# Fitting a nanobody to a glutaredoxin

How can a binder grip a surface where charged and oily side chains lie side by side? That is the problem posed by this site on glutaredoxin from Thiohalophilus, where arginines and glutamates mingle with leucine and tryptophan across a helix, a strand and nearby loops. Covering hydrocarbon is generally favorable, but covering a charge costs it the company of water.

Target sequence: MSIELVYEKTCPNIAGAREQLLRAFGEAGLTPRWREWEITDPAAPGHVHGYGSPTILVDGQDVSGAGVSGDDLCCRLYSQGETGRQQGVPAQADIVNALRSRASTSSTFPAA

Starting nanobody: QVQLVESGGSLVQPGGSLRLSCAASGRTFDIIRMGWFRQAPGKEREFVAAIFWSSGGINYADSAKGRFTLSRDNTKNTVYLQMNSLKPDDTAVYYCAAVALIERGHYLESETYWGQGTQVTVSS

Here is the predicted structure of the unmutated complex.
């Protein structure tokens, strides 16, 4: 299972995305570990290009279901469910759902 | 890479109050969460309270809710635990903990750092 945080280096939401990943890993009962790609990094693989900052991919798939944004590297906005409120990081539930769907063949312990 | 120094542990009477402090030094820019655990003699270390550094979100264990308050000073990389209405069951070594993100190639991994602990004893 590959978890990737794609970001633009001046993005104000990088720290928030990292915290959201920690929340999601904790809820899913998984040890936190992910790759990070700054979008202008020459080592960045081709599949991370074109996403807005920040984007979280699980096995190359955007956990929020939205496609590539052609114009904006920062800052991508995400809906918080029924309220219609927006935030600058993927929803915790979307990350958790993606983590759990990939980890469905293994046992997980409750978050401590 | 991160050093944590606790202070403020003491002997207090039941119903008393204490304020614990934990100062972080070293590579503190990597810290994403800080908080407190405690360990009573013969028991496992248990979570007390912690704060997510960027958002300021705080979580409390059920045993701490309503009696303990976690706060921070961002300019000093320091967290405080105000403990009120102390009971003998609160007697423990209190450990500061920090979660840092460690870069290994293109991976980030969480790593937890621990202080040496500060003794809190609640006894008449």
């Amino acid at each position: 299972m590959s978890i990737e945080l794609v970001y633009e280096k001046t993005c104000p939401n990088i720290a928030g995305a990292r915290e959201q990943l920690l929340r999601a890993f904790g809820e899913a009962g998984l040890t936190p570990r992910w790759r990070e790609w700054e979008i202008t990094d020459p080592a960045a693989p081709g599949h991370v290009h074109g996403y807005g900052s920040p984007t979280i991919l699980v096995d190359g798939q955007d956990v929020s279901g939205a496609g590539v944004s052609g114009d904006d590297l920062c800052c991508r906005l995400y809906s918080q469910g029924e309220t219609g409120r927006q935030q600058g990081v993927p929803a915790q539930a979307d990350i958790v759902n993606a983590l759990r769907s990939r980890a469905s063949t293994s046992s997980t312990f409750p978050a401590a | 890479q991160v050093q944590l120094v606790e202070s403020g542990g003491s002997l207090v009477q039941p119903g008393g109050s204490l304020r614990l402090s934990c100062a972080a030094s070293g590579r503190t820019f990597d810290i994403i969460r800080m908080g407190w655990f405690r360990q009573a003699p013969g028991k496992e270390r248990e979570f007390v309270a912690a704060i997510f550094w960027s958002s300021g979100g705080i979580n409390y264990a059920d045993s701490a809710k309503g009696r303990f308050t976690l706060s921070r000073d961002n300019t000093k990389n320091t967290v405080y635990l105000q403990m009120n209405s102390l009971k003998p069951d609160d007697t423990a070594v209190y450990y500061c903990a920090a979660v840092a993100l460690i870069e290994r190639g293109h991976y980030l991994e969480s790593e937890t750092y621990w202080g040496q602990g500060t003794q809190v004893t609640v006894s008449s």

All structures and binding outcomes here come from computation, not measurement. Residues are numbered sequentially along each chain, not by an antibody scheme.

At the start, the binder's CDR2 loop meets the target helix at Glu19, Leu22 and Arg23, while CDR3 runs along target residues Pro32 to Trp37. Each trial is compared with the baseline, the best design so far.

## Trial 1

With asparagine in place of the binder's Phe52 and arginine in place of Ser54, is predicted binding up, down or flat?

Far down. Phe52 rests on the target's Glu19, Leu22 and Arg23, and the backbone of Ser54 hydrogen-bonds to Glu19. The variant has no reliable pose. Losing the ring may remove an anchor, but the two replacements cannot be judged separately.

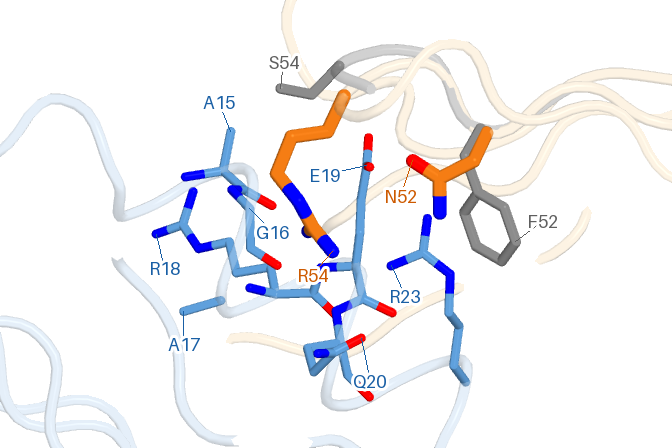
Asparagine in place of Phe52 and arginine in place of Ser54, overlaid on the earlier pose near target Glu19 and Arg23, with old side chains gray, new ones orange and target residues blue. Dashes in these pictures mark polar contacts in a single prediction; some don't hold up in repeat predictions, and the text doesn't count them.

## Trial 2

Does predicted binding rise with proline in place of the binder's Glu109?

No, it stays about level. Glutamate's salt bridge to target Arg33 goes, as does binder Leu108's backbone bond with target Trp34, which proline only grazes. New packing may compensate: binder Ile32 reaches Trp34, and binder Phe47 and Ala97 meet the target's Phe109. The baseline stands.

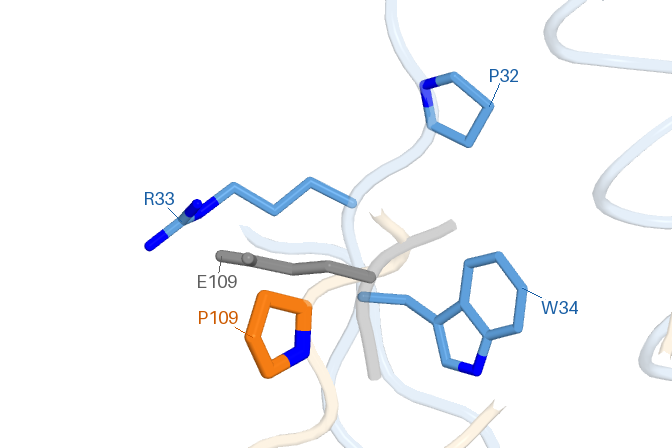
Proline in place of Glu109, beside target Pro32, Arg33 and Trp34.

## Trial 3

Is the modelled grip tighter, looser or the same with histidine in place of the binder's Ser110?

Much looser. The small serine sits against target Pro32, whereas the histidine variant cannot be placed with confidence. The ring may be too bulky here, though no contacts are available to confirm it.

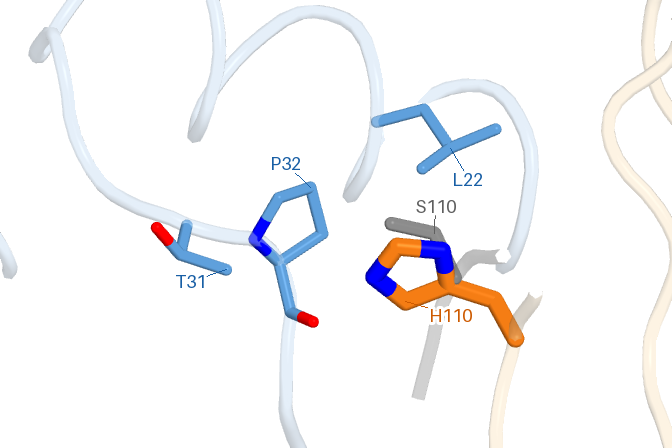
Histidine in place of Ser110, overlaid on the earlier pose near target Leu22, Thr31 and Pro32.

## Trial 4

Does leucine in place of the binder's Ser55 send predicted binding up, down or neither?

Neither. Serine's hydroxyl bonds to target Glu19 and Arg23. Leucine gives that up but lies against Gly16 and Glu19, keeping the backbone bond to Glu19. Packing seems a fair trade for the polar contacts, and the baseline is unchanged.

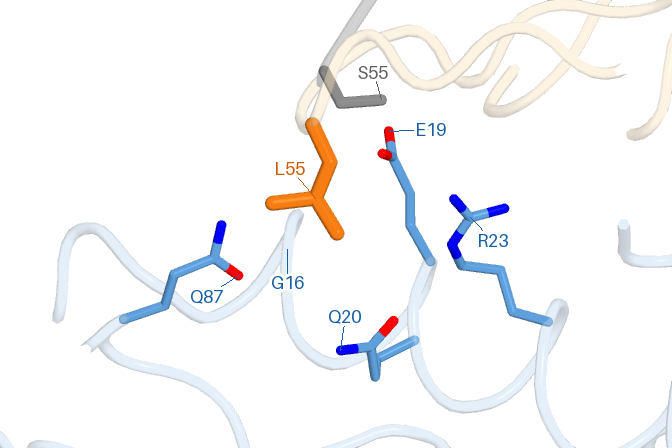
Leucine in place of Ser55, near target Gly16, Glu19 and Arg23.

## Trial 5

Is binding expected to rise with aspartate in place of the binder's Phe29 and tyrosine in place of Ser54?

Yes, it rises. Position 29 has no lasting target contact before or after. Tyr54 keeps serine's backbone bond to target Glu19 and adds packing against Ala15 and Glu19. That extra coverage is a plausible cause, although the replacements arrive together. Both enter the baseline.

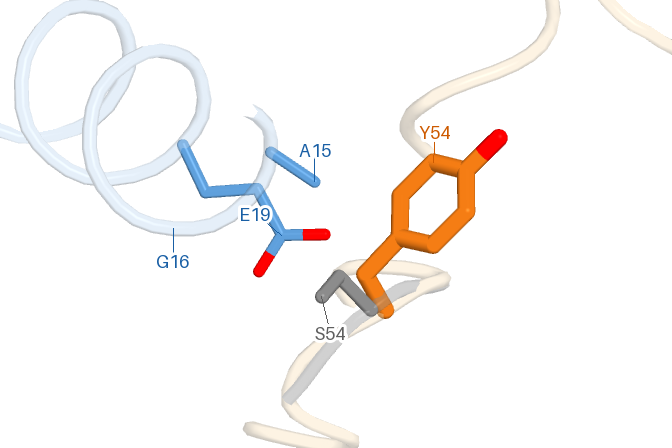
Tyrosine in place of Ser54, beside target Ala15, Gly16 and Glu19.

## Trial 6

What is the predicted verdict on asparagine in place of the binder's Tyr54: tighter, looser or the same?

Looser. Asparagine retains contact with target Ala15 and the backbone bond to Glu19, but no longer packs on Glu19. Neighboring binder Trp53 also loses its backbone bond to that glutamate. A short amide apparently supports the loop less well.

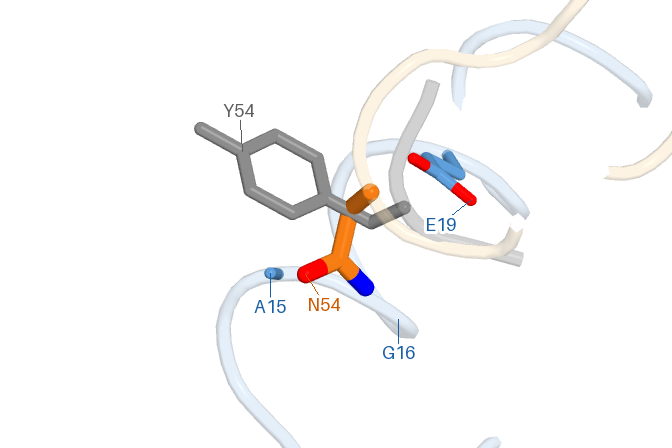
Asparagine in place of Tyr54, beside target Ala15, Gly16 and Glu19.

## Trial 7

With threonine in place of the binder's Tyr54, is computed binding up, down or flat?

Down. Threonine touches target Ala15 and adds a side-chain hydrogen bond to Glu19, yet the packing on Glu19 and binder Trp53's bond again disappear. The new bond seems not to repay those losses.

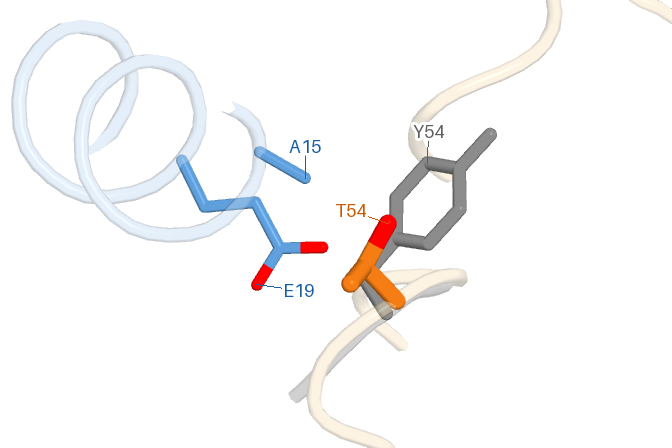
Threonine in place of Tyr54, beside target Ala15 and Glu19.

## Trial 8

Does predicted binding rise with glutamate in place of the binder's Tyr54?

No, it falls. Glutamate keeps the contact with target Ala15 and the backbone bond, but suffers the same losses as asparagine and threonine. Its charge may be unwelcome near target Glu19, though the neutral residues fall too, pointing to lost coverage as the shared cause. Tyr54 stays.

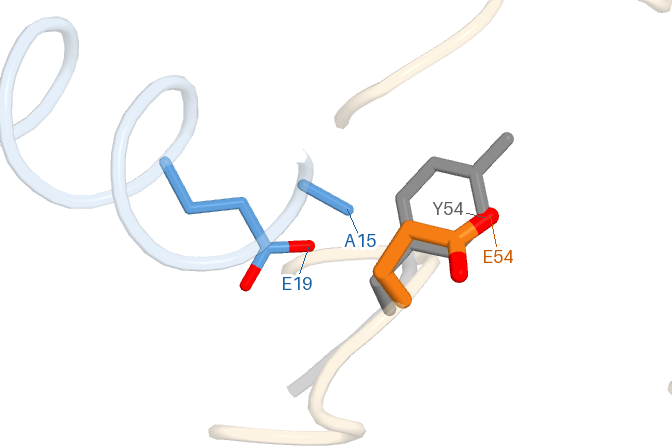
Glutamate in place of Tyr54, beside target Ala15 and Glu19.

## Trial 9

Is modelled binding tighter, looser or the same with arginine in place of the binder's Ser55 and glutamate in place of Leu101?

Looser, and in a different pose. Serine's bonds to target Glu19 and Arg23 vanish, and Arg55 finds no steady partner. Position 101 trades packing on target Arg18 and Trp34 for a salt bridge with Arg35. Either replacement could be responsible, and neither is kept.

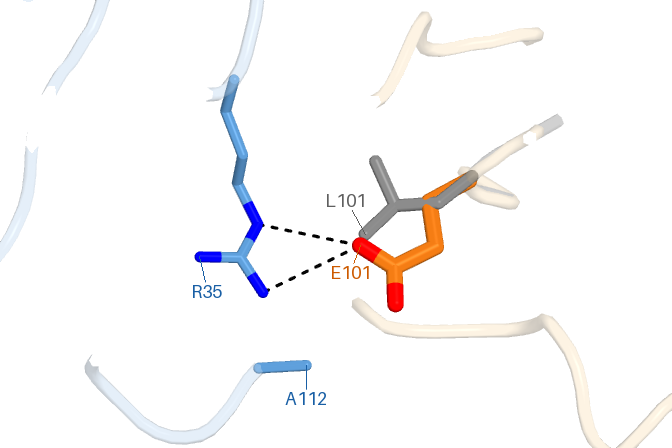
Glutamate in place of Leu101, near target Arg35 and Ala112, with the old binder overlaid on the new pose.

## Trial 10

Which way does predicted binding go with methionine in place of the binder's Tyr107: up, down or flat?

Up. Tyrosine lies against target Arg33 and Arg35; methionine touches both and also Trp34. Binder His106 gains a hydrogen bond to target Asp41. A flexible, nonpolar chain may follow this strand more closely than a rigid ring. Met107 joins the baseline.

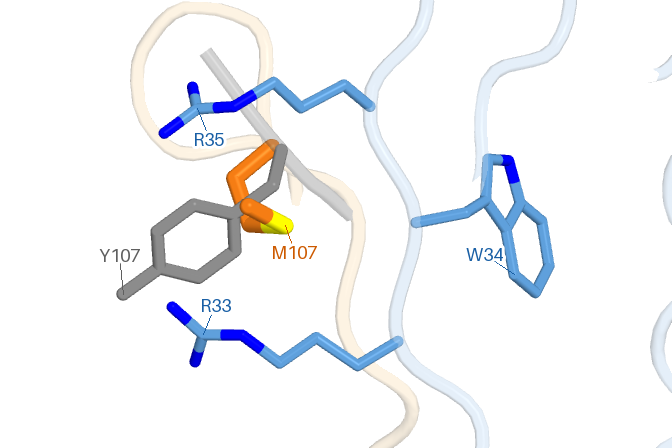
Methionine in place of Tyr107, against target Arg33, Trp34 and Arg35.

## Trial 11

Does computed binding rise with serine in place of the binder's Arg33, in CDR1?

Yes, it rises. The arginine engages the target's tail, packing on Phe109 and bonding to the backbone of Pro110. Serine merely brushes target Leu22, and the pose shifts. Binder Ile32 leaves target Arg18, Glu19 and Leu22 for Trp34, while binder Phe47 reaches target Gly26 and binder Asn59 reaches Arg23. Removing a long, charged chain perhaps lets the nanobody settle better. Ser33 is carried forward.

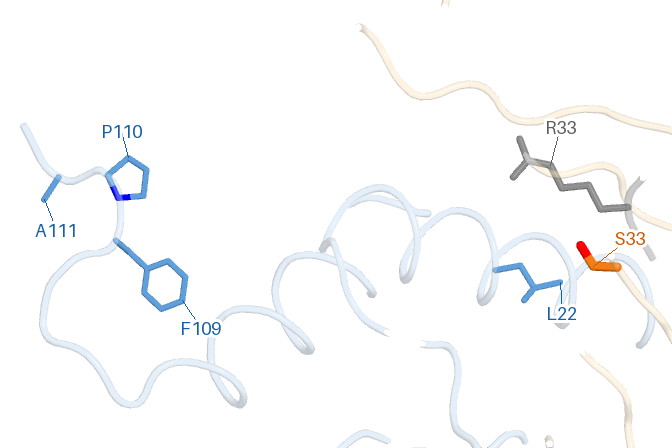
Serine in place of the binder's Arg33, with target Leu22, Phe109 and Pro110.

## Trial 12

Is the predicted hold tighter, looser or the same with leucine in place of the binder's Phe52?

About the same. Leucine covers target Glu19, Leu22 and Arg23 as the ring does. Binder Ile32 and Ser33 gain packing on Leu22, and Tyr54 regains a backbone bond to Glu19, without net benefit. Nonpolar bulk seems to suffice here. The baseline keeps Phe52.

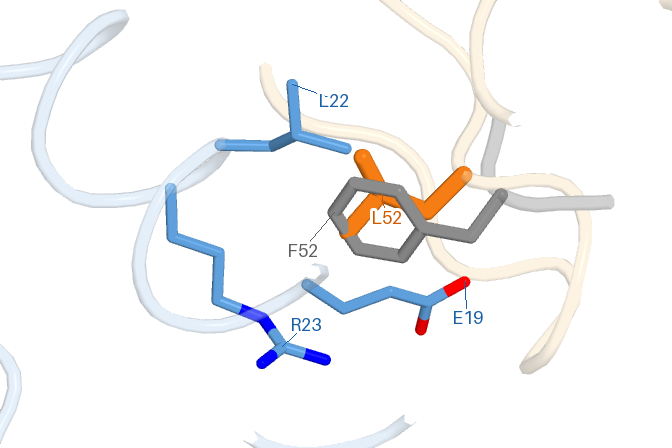
Leucine in place of Phe52, against target Glu19, Leu22 and Arg23.

## Trial 13

With histidine in place of the binder's Asn59, is expected binding up, down or flat?

Essentially flat. Both polar side chains rest against target Arg23, and the ring adds no new partner, so asparagine remains.

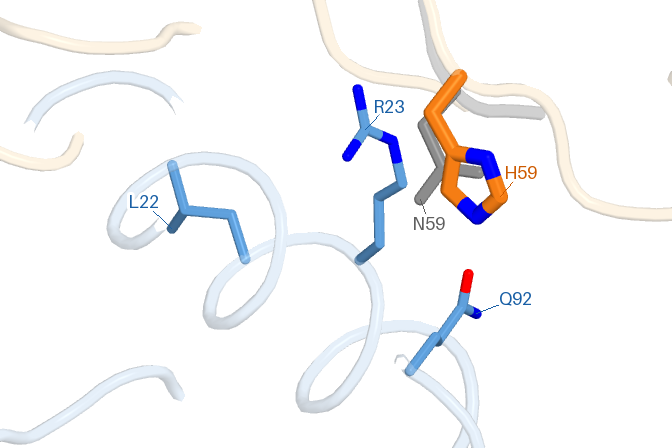
Histidine in place of Asn59, near target Leu22 and Arg23.

## Trial 14

Does predicted binding rise with lysine in place of the binder's Leu108?

No, it holds about steady. In the current pose, Leu108 packs on target Glu36 and pairs with it backbone to backbone. Lysine preserves both interactions, despite bringing its positive charge near target Arg18. The backbone pairing may matter more than the side chain. Leu108 stays.

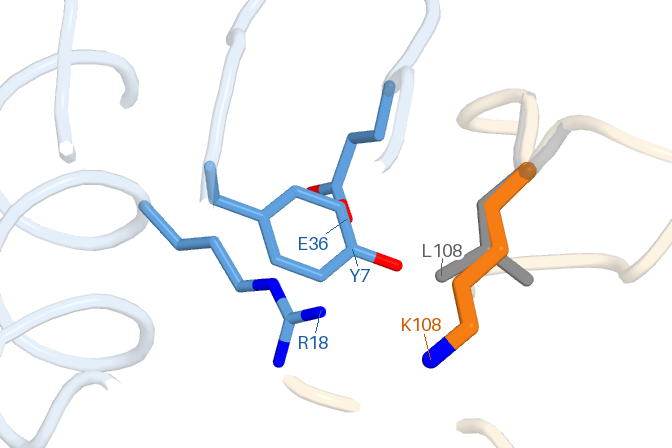
Lysine in place of Leu108, near target Tyr7, Arg18 and Glu36.

## Trial 15

Tighter, looser or the same: what is predicted for arginine in place of the binder's Phe52 and aspartate in place of Glu109?

Looser. Arg52 keeps the ring's packing partners and forms a salt bridge with target Glu19, but sits near the like charge of Arg23. Asp109 retains glutamate's salt bridge, which in this baseline is to target Arg35, but loses the packing there. As the pose shifts, binder Ile32 gains target Leu22, while binder Tyr54 leaves Ala15, Asn59 leaves Arg23, and Ser55 loses its backbone bond to Glu19. The blame cannot be divided, and both replacements are dropped.

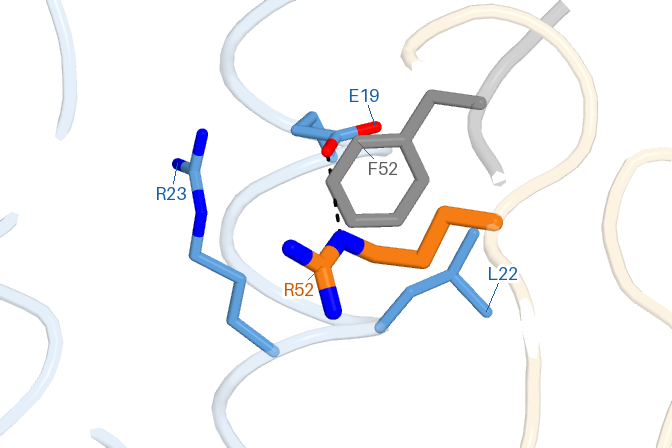
Arginine in place of Phe52, among target Glu19, Leu22 and Arg23.

## Trial 16

Is predicted binding up, down or flat with lysine in place of the binder's Tyr54?

Roughly flat. Tyrosine now packs only on target Ala15, and lysine does likewise, though binder Ser55 loses its backbone bond to Glu19. Lysine's long hydrocarbon stem may stand in for the ring, or the shifted pose may simply ask less of this position. Tyr54 is retained.

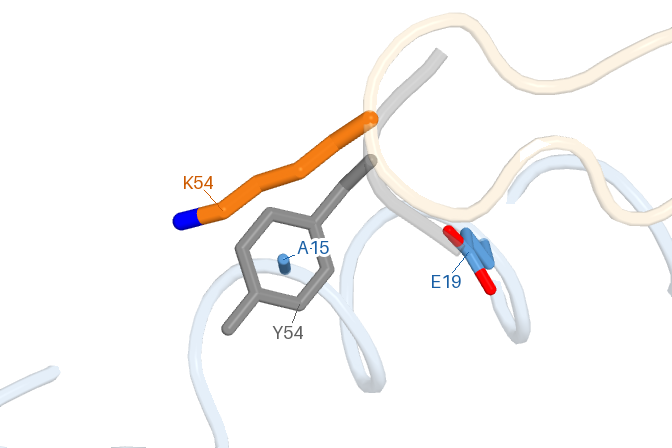
Lysine in place of Tyr54, near target Ala15 and Glu19.

## What does this target want from a binder?

The best design is that of trial 11, carrying Asp29, Ser33, Tyr54 and Met107. It is predicted to bind far better than the start, with a confidently modelled interface.

Final nanobody: QVQLVESGGSLVQPGGSLRLSCAASGRTDDIISMGWFRQAPGKEREFVAAIFWYSGGINYADSAKGRFTLSRDNTKNTVYLQMNSLKPDDTAVYYCAAVALIERGHMLESETYWGQGTQVTVSS

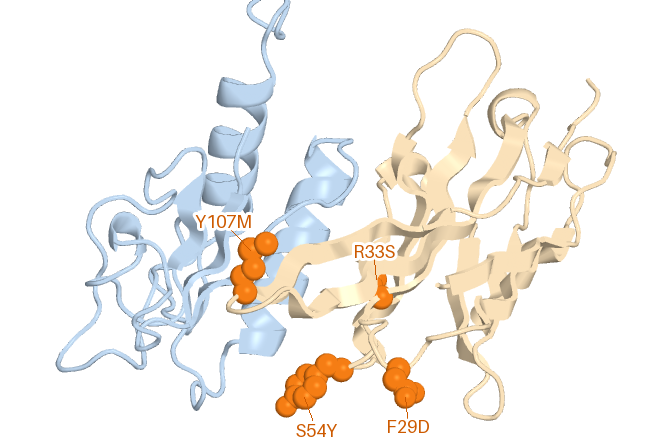
The final complex, with the target pale blue, the binder pale orange and side chains that differ from the start as orange spheres.

Along the target helix, the predictions favor nonpolar bulk at binder position 52, either phenylalanine or leucine, over Glu19, Leu22 and Arg23. They favor a large residue at 54 against Ala15: tyrosine, or lysine in the final pose. Binder Ser55 bonds to Glu19, though leucine is tolerated in the starting design. At binder position 33, small serine is preferred to arginine.

Along the target strand, they favor flexible methionine at binder position 107, finally lying on Arg35 and Trp37. Binder Leu108 and Ser110 pair with the backbones of target Glu36 and Trp34, and binder Glu109 bridges to Arg35. The binder's nonpolar Ile32, Val99 and Leu101 cover target Trp34.

The predictions argue against histidine at binder position 110 and against asparagine, threonine or glutamate at 54. They also urge caution with polar or charged residues at 52 and 101, although these appear only in paired replacements. On this mixed surface, preserving the packing appears to count for more than adding a salt bridge.